Substitutions in a nanobody directed at a DUF1499 protein

Target, a DUF1499 domain-containing protein from Endozoicomonas montiporae: MYFQSARSDKPFSHWLRLLSFTGLIFFTSHSIGQPSAKEQALLSCPDKPNCVSSLFTTGQHAINPLNLQGQSTVAIRTRLLNWLHKQPGATVVEEDKTVLKAEFRSRVFGFIDDLILIIEPDGRVDVSSASRTGYYDFGVNRKRVEALRASLHTTTDQ

Starting nanobody (VHH): QVQLVESGGGSVQAGGSLRLSCAASGVISRIDHLGWFRQAPGKQREFVAAINVKTGSTYYADSVKGRFTITRDNAKNTMYLQMDSLKPEDTAVYYCNAFFLLTPNEYEQYWGQGTQVTVSS

Folding the sequences together gives this model.
Amino acid sequence: MYFQSARSDKPFSHWLRLLSFTGLIFFTSHSIGQPSAKEQALLSCPDKPNCVSSLFTTGQHAINPLNLQGQSTVAIRTRLLNWLHKQPGATVVEEDKTVLKAEFRSRVFGFIDDLILIIEPDGRVDVSSASRTGYYDFGVNRKRVEALRASLHTTTDQ
Amino acid sequence: QVQLVESGGGSVQAGGSLRLSCAASGVISRIDHLGWFRQAPGKQREFVAAINVKTGSTYYADSVKGRFTITRDNAKNTMYLQMDSLKPEDTAVYYCNAFFLLTPNEYEQYWGQGTQVTVSS
Repeated sequence: MYFQSARSDKPFSHWLRLLSFTGLIFFTSHSIGQPSAKEQALLSCPDKPNCVSSLFTTGQHAINPLNLQGQSTVAIRTRLLNWLHKQPGATVVEEDKTVLKAEFRSRVFGFIDDLILIIEPDGRVDVSSASRTGYYDFGVNRKRVEALRASLHTTTDQ
Repeated sequence: QVQLVESGGGSVQAGGSLRLSCAASGVISRIDHLGWFRQAPGKQREFVAAINVKTGSTYYADSVKGRFTITRDNAKNTMYLQMDSLKPEDTAVYYCNAFFLLTPNEYEQYWGQGTQVTVSS
């Protein structure tokens, strides 16, 4: 379904031709390159300083996605699983072709942290890391994601 | 090995103020966070406040926001908790905490011996 083409530089008289399309307009212009509603729910954060997510670009929850452009989904998935299997206290609890979920047992008052990784077709990996309980995570969730990022940069494509 | 020594506890009336201190010594260069926890009789130890040593960012439990202020003196390796507008429910033993994150899933914590804070109504 095309939506208005957004060629806004045209004179106003050209805009009159748009009157023939007056049906219910859903704002679908945000779907390209954006996570689905299901993926957004997986990547959400509670309003506590114990969650980071690539769904956010600013604020206390913000963290950059992983960028593995140029690698296939299978290759990315394999690299992520290899890293997870080396992490003390980590258990992979769900995996499919594009979504990985792992539990990490934190030693800070019994935190169980959930890591969610969503592999996008362009090699972006959306991520969240969040504690299930407690209030402040001492930065553990952010540092976990950054450790994964660093491992993907240092393990060179061999 | 890290040693943490608290001081400044005591008894005050509701509405009063206290300032707790925590002096850190030993191998302290790798401390990631310094913080305060408290434990009231018959209750679990609970988070009060923390400061990230590198960034200076501070975090507070909701029950103390706006009343308590955590600060750090880098030169003296001492952390402070200014407690204002104290309430009887703030009565607890307060523990200084040092948190070391070794890897994403490996950490060490060190605790002081605790200092009693008693707030009478």

Residues are numbered sequentially along each chain, without an antibody numbering scheme. All structures and binding changes here are computed predictions, not laboratory observations.

The site includes an aromatic target loop bearing Tyr135, Tyr136 and Phe138, followed by a helix with Val140, Lys143 and Arg144. At the start, binder His33, Phe37, Phe47, Ala50, Tyr59 and Asp62 meet the loop, while binder Asp32 forms a salt bridge with target Lys143. The binder's CDR3 lies against the helix and reaches target Phe104 and Ser106. Each variant is made from, and compared with, the best design so far, called the parent sequence.

1. Problem: Predict the effect of F99Y/E106F on complex formation. Solution: It is predicted to be disfavoured. In the parent's CDR3, Phe99 rests on target Phe138 and Val140, and Glu106 only grazes target Pro88. The variant has no reliable modelled pose. A hydroxyl may suit that hydrophobic patch poorly, but either substitution could be responsible. The parent sequence stays.

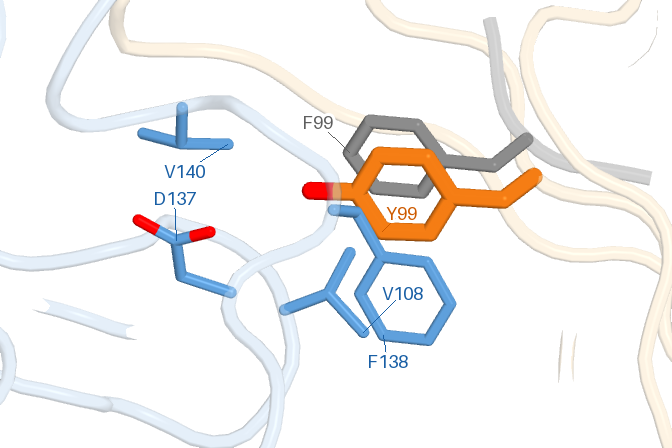
F99Y near target Phe138 and Val140, with the old side chain gray, the new one orange and target residues blue. Here and below, any dashes link polar atoms that lie close in one sampled model; some don't hold up in repeat predictions, and the text doesn't count them.

2. Problem: Describe the predicted binding change for Y59N/Y107F. Solution: None. Binder Asn59 in CDR2 contacts target Tyr136 as the tyrosine did, and Phe107 in CDR3 keeps the contact with target Ser106. Binder Asp62 adds packing against target Tyr135. Neither the ring at 59 nor the hydroxyl at 107 appears essential here. Neither substitution is kept.

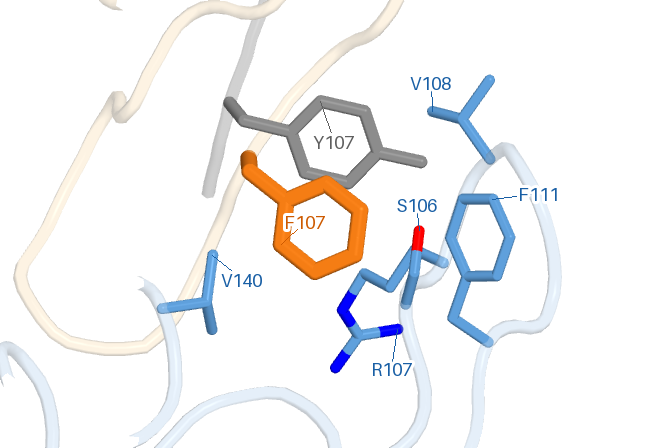
Y107F beside target Ser106, Arg107 and Val140.

3. Problem: Might H33G/Y107N be expected to bind more poorly? Solution: Yes, much poorer binding is expected. Binder His33 in CDR1 hydrogen-bonds to target Tyr136 and lies against both it and Phe138; glycine has no side chain to do either. Binder Tyr107, which touches target Ser106, is replaced too. With no dependable pose, losing the histidine is only a plausible cause. The variant is dropped.

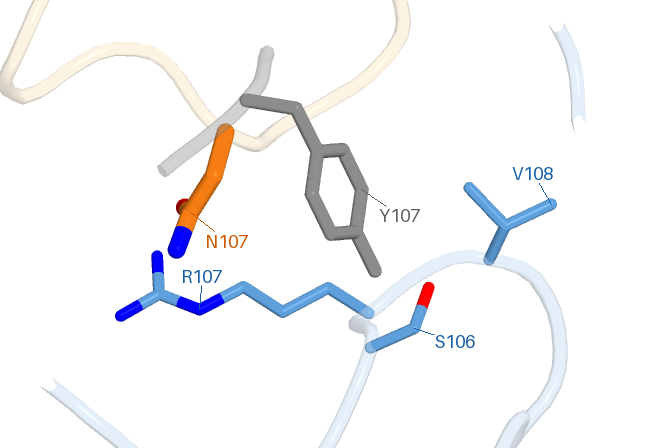
Y107N near target Ser106 and Arg107, with the variant laid onto the earlier design's pose.

4. Problem: Only variants predicted to improve binding go forward. Does D32V/Y59H/Y107S qualify? Solution: It does not; predicted binding falls sharply. Valine cannot reproduce the salt bridge from binder Asp32 to target Lys143, and the tyrosines facing target Tyr136 and Ser106 both become smaller. No trustworthy pose emerges, so the damage cannot be assigned to one change.

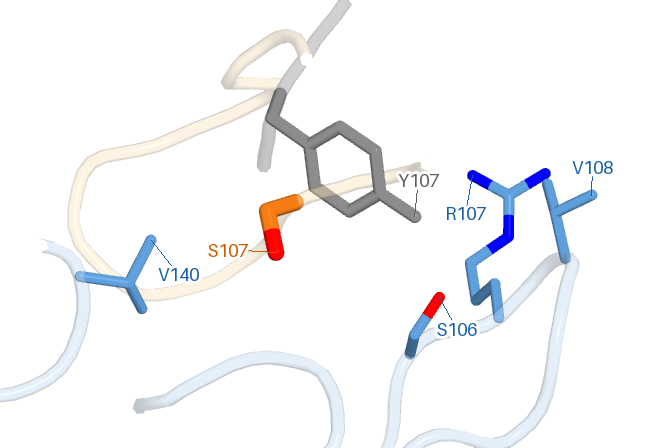
Y107S near target Ser106, Arg107 and Val140.

5. Problem: Could F99Y/N105H/Y107N cost the binder some grip? Solution: Yes, the modelled grip loosens. In the parent, Asn105 hydrogen-bonds to target Arg144 and touches Phe104, while binder Phe99 and Tyr107 supply CDR3 packing. The variant cannot be placed with confidence and is discarded. F99Y again accompanies a decline, though not alone.

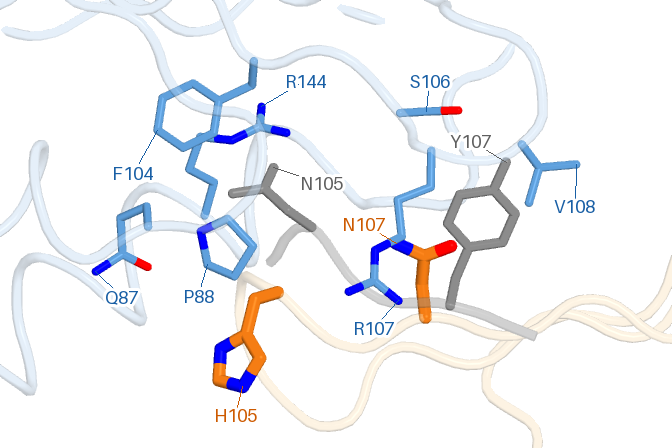
N105H/Y107N near target Phe104, Ser106 and Arg144.

6. Problem: Is T55S/E106D/Q109H predicted to be the better binder? Solution: Yes, it is predicted better. Binder Glu106 merely brushed target Pro88, whereas the shorter Asp106 forms a salt bridge with target Arg107. Binder His109 sets a ring against target Phe138, where glutamine made no lasting contact. CDR2 position 55 stays unengaged. Binder Ala50 also gains contact with target Phe138, and Asp62 with target Tyr135. Charge pairing and fuller coverage of the aromatic loop may both help. This variant becomes the parent sequence.

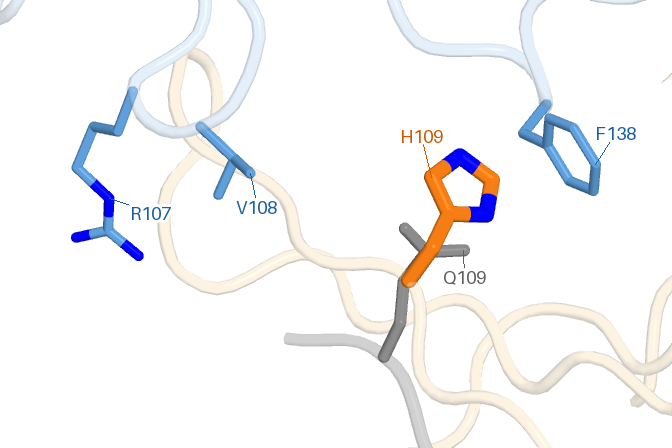
Q109H near target Phe138, Arg107 and Val108.

7. Problem: Predict how F100T/N105Y affects complex formation. Solution: It is predicted to be essentially unaffected. CDR3 position 100 makes no steady contact with either side chain. Binder Asn105, which in this parent hydrogen-bonds to target Gln87 and touches Phe104, becomes a tyrosine resting on target Ala147. Binder Pro104 loses its own contact with that alanine, so gains and losses may cancel. The parent is retained.

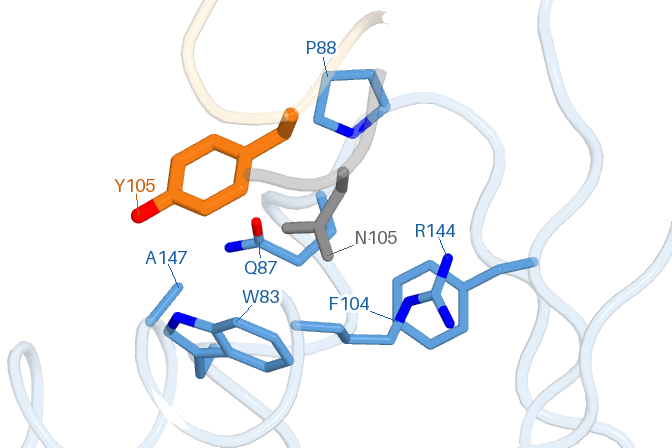
N105Y near target Gln87, Phe104 and Ala147.

8. Problem: Give a one-word forecast of the binding change for L102V/P104L/D106T. Solution: None. In CDR3, position 102 remains out of contact and Leu104 takes over the proline's packing on target Ala147. Binder Thr106 gives up the salt bridge to target Arg107, and Leu101 leaves target Lys143. That salt bridge therefore seems dispensable in this setting. Nothing is carried forward.

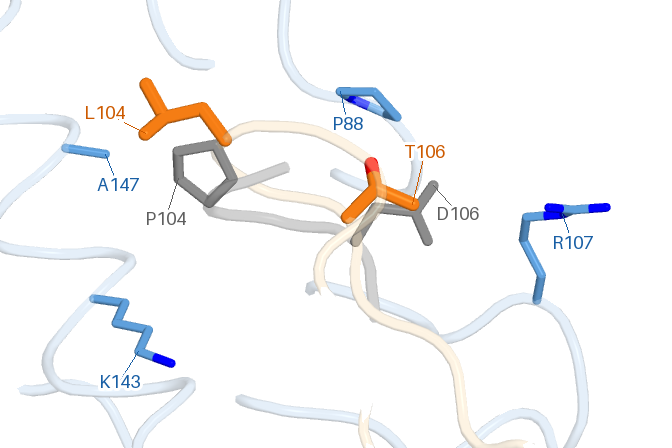
P104L/D106T near target Arg107, Lys143 and Ala147.

9. Problem: Might L102R/N105Y be expected to bind more poorly? Solution: No; it is expected to bind better. Binder Tyr105 trades asparagine's contacts with target Gln87 and Phe104 for packing across Pro88, Gly89, Ser106 and Arg107, and its backbone hydrogen-bonds to that of target Arg107. Binder Tyr107 gains a hydrogen bond to target Ser106. Binder Arg102, unlike the leucine, reaches target Lys143, but only faintly. These gains apparently outweigh losing the Asp32 salt bridge and the binder's Phe99 and Pro104 contacts with target Val140 and Ala147, respectively. N105Y sat differently in variant 7, so its value seems to depend on its neighbours. Both substitutions enter the parent sequence.

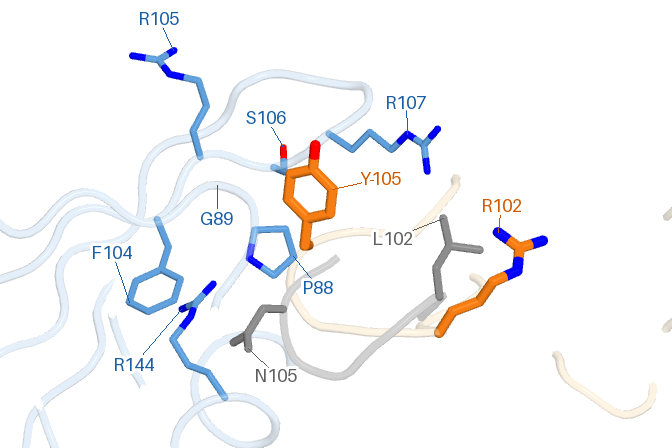
N105Y/L102R with target Pro88, Gly89, Ser106 and Arg107.

10. Problem: Does H33V/Y105Q qualify as a predicted gain in binding? Solution: No; predicted binding drops steeply. Binder Val33 still touches target Tyr136 and Phe138 but cannot supply histidine's hydrogen bond. Binder Gln105 keeps only target Pro88 from the tyrosine's broad footprint, and Asp62 lets go of target Tyr135. Although binder Phe99 regains target Val140, both ends of the interface appear weakened. The parent stands.

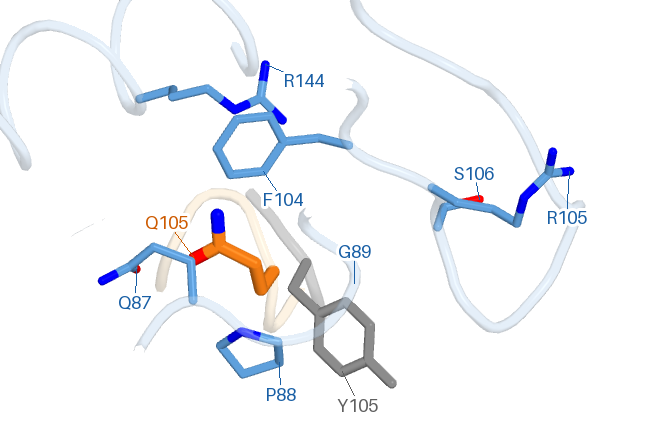
Y105Q near target Pro88, Gly89 and Ser106.

11. Problem: Could L101V/R102Y/T103W loosen the binder's hold? Solution: Yes, the predicted hold is far looser. The shorter binder Val101 loses leucine's packing on target Lys143. Binder residues 102 and 103 had skimmed that lysine; now Tyr102 just reaches target Arg107 and Trp103 finds no stable partner. The pose shifts, separating binder Pro104 from target Lys143 and Arg144, and binder Tyr60 from target Tyr135. The added rings seem a poor exchange for the helix contacts, and the variant is set aside.

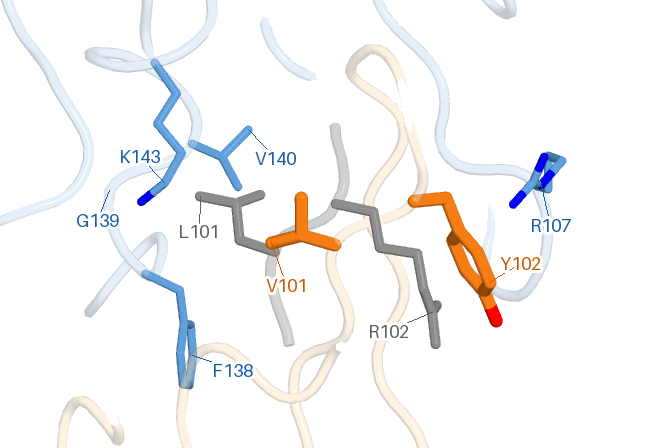
L101V/R102Y near target Arg107, Val140 and Lys143.

12. Problem: Is V53L/K54G/Y107N predicted to outperform its parent? Solution: No, it is predicted comparable. The CDR2 positions make no steady contact before or after. Binder Tyr107 hydrogen-bonded to target Ser106 and lay against it and Val140, whereas Asn107 scarcely meets Val140. Binder Phe99 picks up that valine, perhaps compensating, while His109 loses target Phe109. This parent appears not to need a ring at 107, but it remains in place.

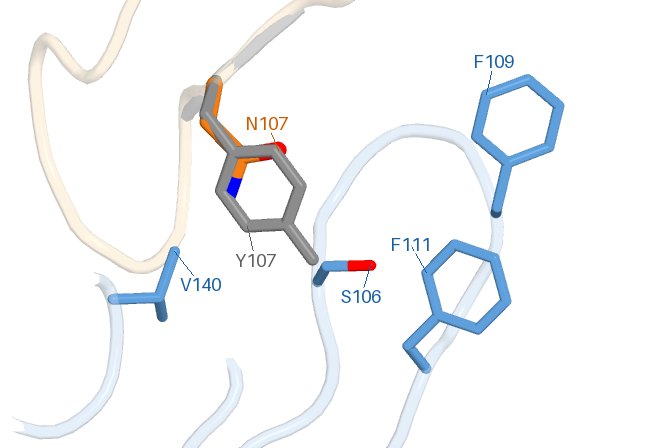
Y107N near target Ser106, Phe109 and Val140.

13. Problem: Predict the effect of A50Y/L101H/Y105F on complex formation. Solution: It is predicted to be strongly disfavoured. Binder Ala50 in CDR2 already sits against target Tyr136 and Phe138, so tyrosine may not fit. Binder Leu101, packed on target Lys143, becomes more polar, and Tyr105, beside target Pro88, loses its hydroxyl. Without a credible pose these effects cannot be separated. None is adopted.

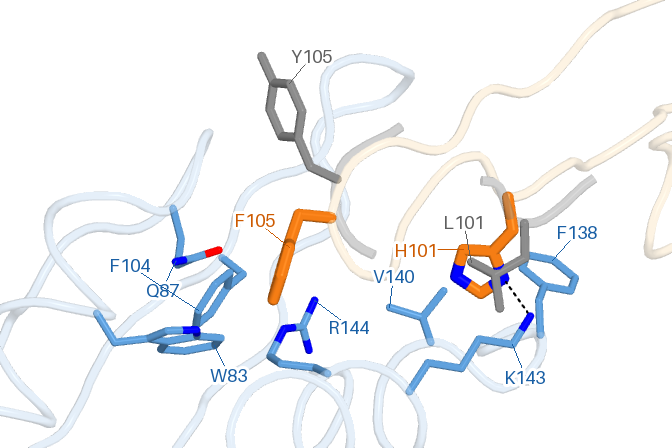
Y105F/L101H near target Phe104, Val140 and Lys143.

14. Problem: What binding change is predicted for R30S/V53L? Solution: None. Binder positions 30 in CDR1 and 53 in CDR2 have no persistent target contact, with old or new side chains. This fits their lying outside the interface, and the parent sequence is unchanged.

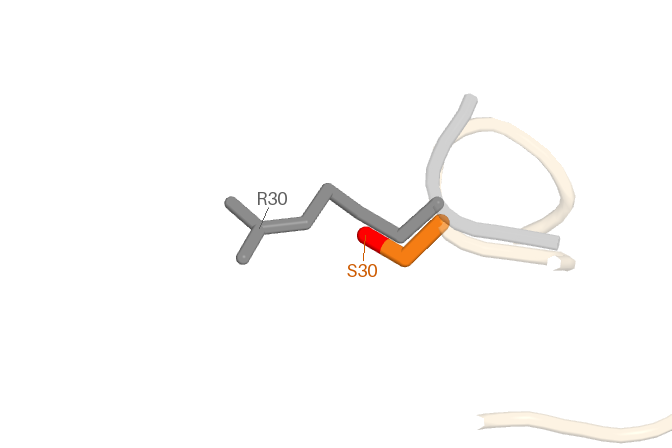
R30S, with no target residue close enough to be drawn.

15. Problem: Might H33F/Y105H be expected to bind more poorly? Solution: Yes, far poorer binding is expected. Both binder positions stay aromatic, yet phenylalanine cannot make the His33 hydrogen bond to target Tyr136, and histidine offers less surface than Tyr105 for target Pro88 through Gly89 and the nearby Arg107. The pose is too uncertain to confirm either explanation, but rings alone seem insufficient. The parent is kept.

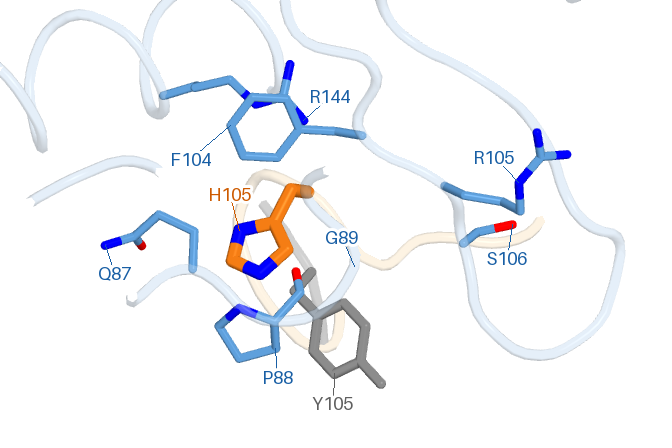
Y105H near target Pro88, Gly89 and Ser106.

16. Problem: Does L101P/E108G earn a place by improving predicted binding? Solution: It does not; predicted binding goes down. Binder Pro101 still contacts target Lys143, and Gly108 loses only glutamate's slight touch on target Phe109. Elsewhere, binder Pro104 leaves target Lys143, and Tyr105 slips from target Gly89 and Ser106 toward Gln87. Regaining the binder's Asp32 salt bridge and Phe99 contact with target Val140 does not compensate. Proline and glycine alter backbone preferences, so CDR3 may be reshaped unfavourably.

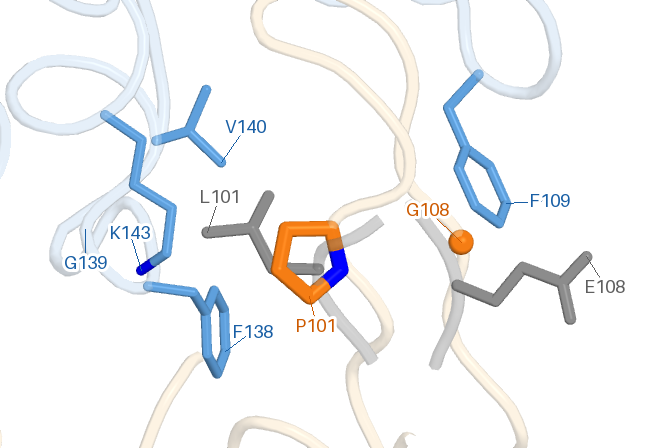
L101P/E108G near target Phe109, Val140 and Lys143.

17. Problem: Could F99Y/Y105A cost the binder some grip? Solution: Yes, the computed grip weakens greatly. Binder Tyr99 keeps the contact with target Phe138, but Ala105 touches only target Gln87, abandoning the tyrosine's packing and backbone hydrogen bond. The pose moves: binder Arg45 and Trp111 meet target Phe109 and the Asp32 salt bridge returns, while binder Tyr60 and Asp62 lose contacts with target Tyr135. Removing the ring at 105 is a plausible cause, though F99Y has also accompanied declines. The variant is not kept.

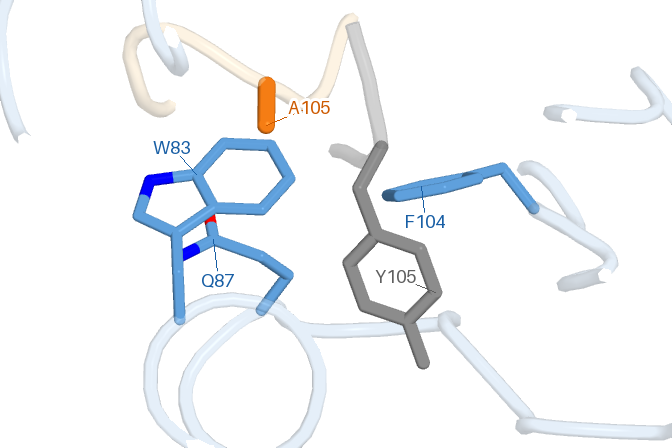
Y105A near target Trp83, Gln87 and Phe104, with the old binder laid onto the new pose.

18. Problem: Is F100T/Y107N predicted to be the better binder? Solution: Yes, it is predicted better. Binder position 100 still has no steady contact. Binder Asn107 exchanges the tyrosine's contacts with target Ser106 and Val140 for a backbone hydrogen bond to target Arg107, and binder Phe99 regains Val140. Binder Tyr105 loses target Ser106 and its own backbone bond, and His109 loses target Phe109. These trades do not clearly explain the gain. Both substitutions appeared separately in neutral variants, and Y107N also in poorer ones, so context probably matters. Both are carried forward.

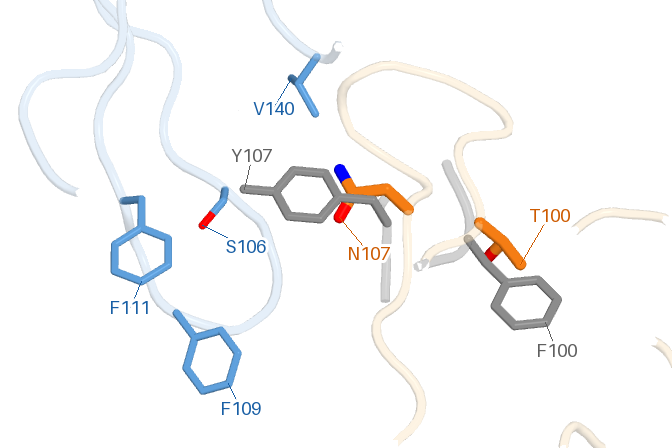
Y107N/F100T near target Ser106, Phe109 and Val140.

The best design overall is variant 18, carrying T55S/F100T/L102R/N105Y/E106D/Y107N/Q109H. It is predicted to bind far better than the starting nanobody, with moderate confidence in the modelled interface.

Final sequence: QVQLVESGGGSVQAGGSLRLSCAASGVISRIDHLGWFRQAPGKQREFVAAINVKSGSTYYADSVKGRFTITRDNAKNTMYLQMDSLKPEDTAVYYCNAFTLRTPYDNEHYWGQGTQVTVSS

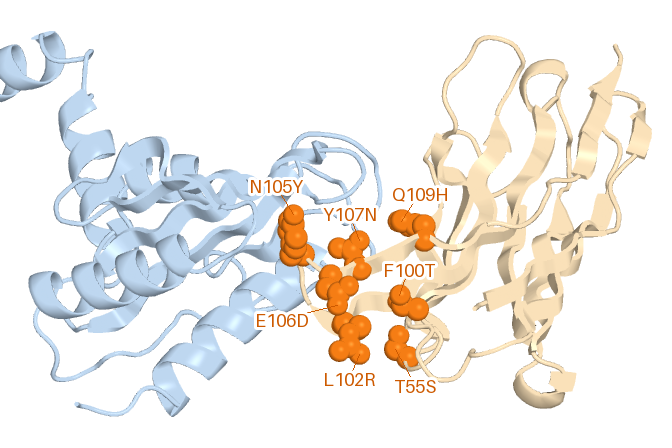
The whole final complex, with the target pale blue, the binder pale orange and side chains that differ from the start as orange spheres.

The predictions favour a binder that surrounds target Tyr135, Tyr136 and Phe138. Binder His33 offers both a ring and a hydrogen bond; Phe37, Phe47, Tyr59, Phe99 and His109 add packing around a small Ala50; and Asp62 and the Tyr60 backbone hydrogen-bond to target Tyr135. Against the target helix, they favour nonpolar CDR3 residues: Phe99 and Leu101 at Val140, and Leu101 and Pro104 along Lys143, with Pro104 reaching Arg144. At target Pro88, Gly89 and Arg107, they favour tyrosine at binder position 105, while a smaller asparagine can serve at 107 in the right surroundings.

Replacing binder His33, Leu101 or an established Tyr105, adding a hydroxyl at 99, or enlarging Ala50 accompanies predicted losses whenever tried, and is best avoided, although each was tested only alongside other substitutions. Salt bridges seem less important than preserving this packing, and binder positions 30, 53 and 54 appear tolerant of change.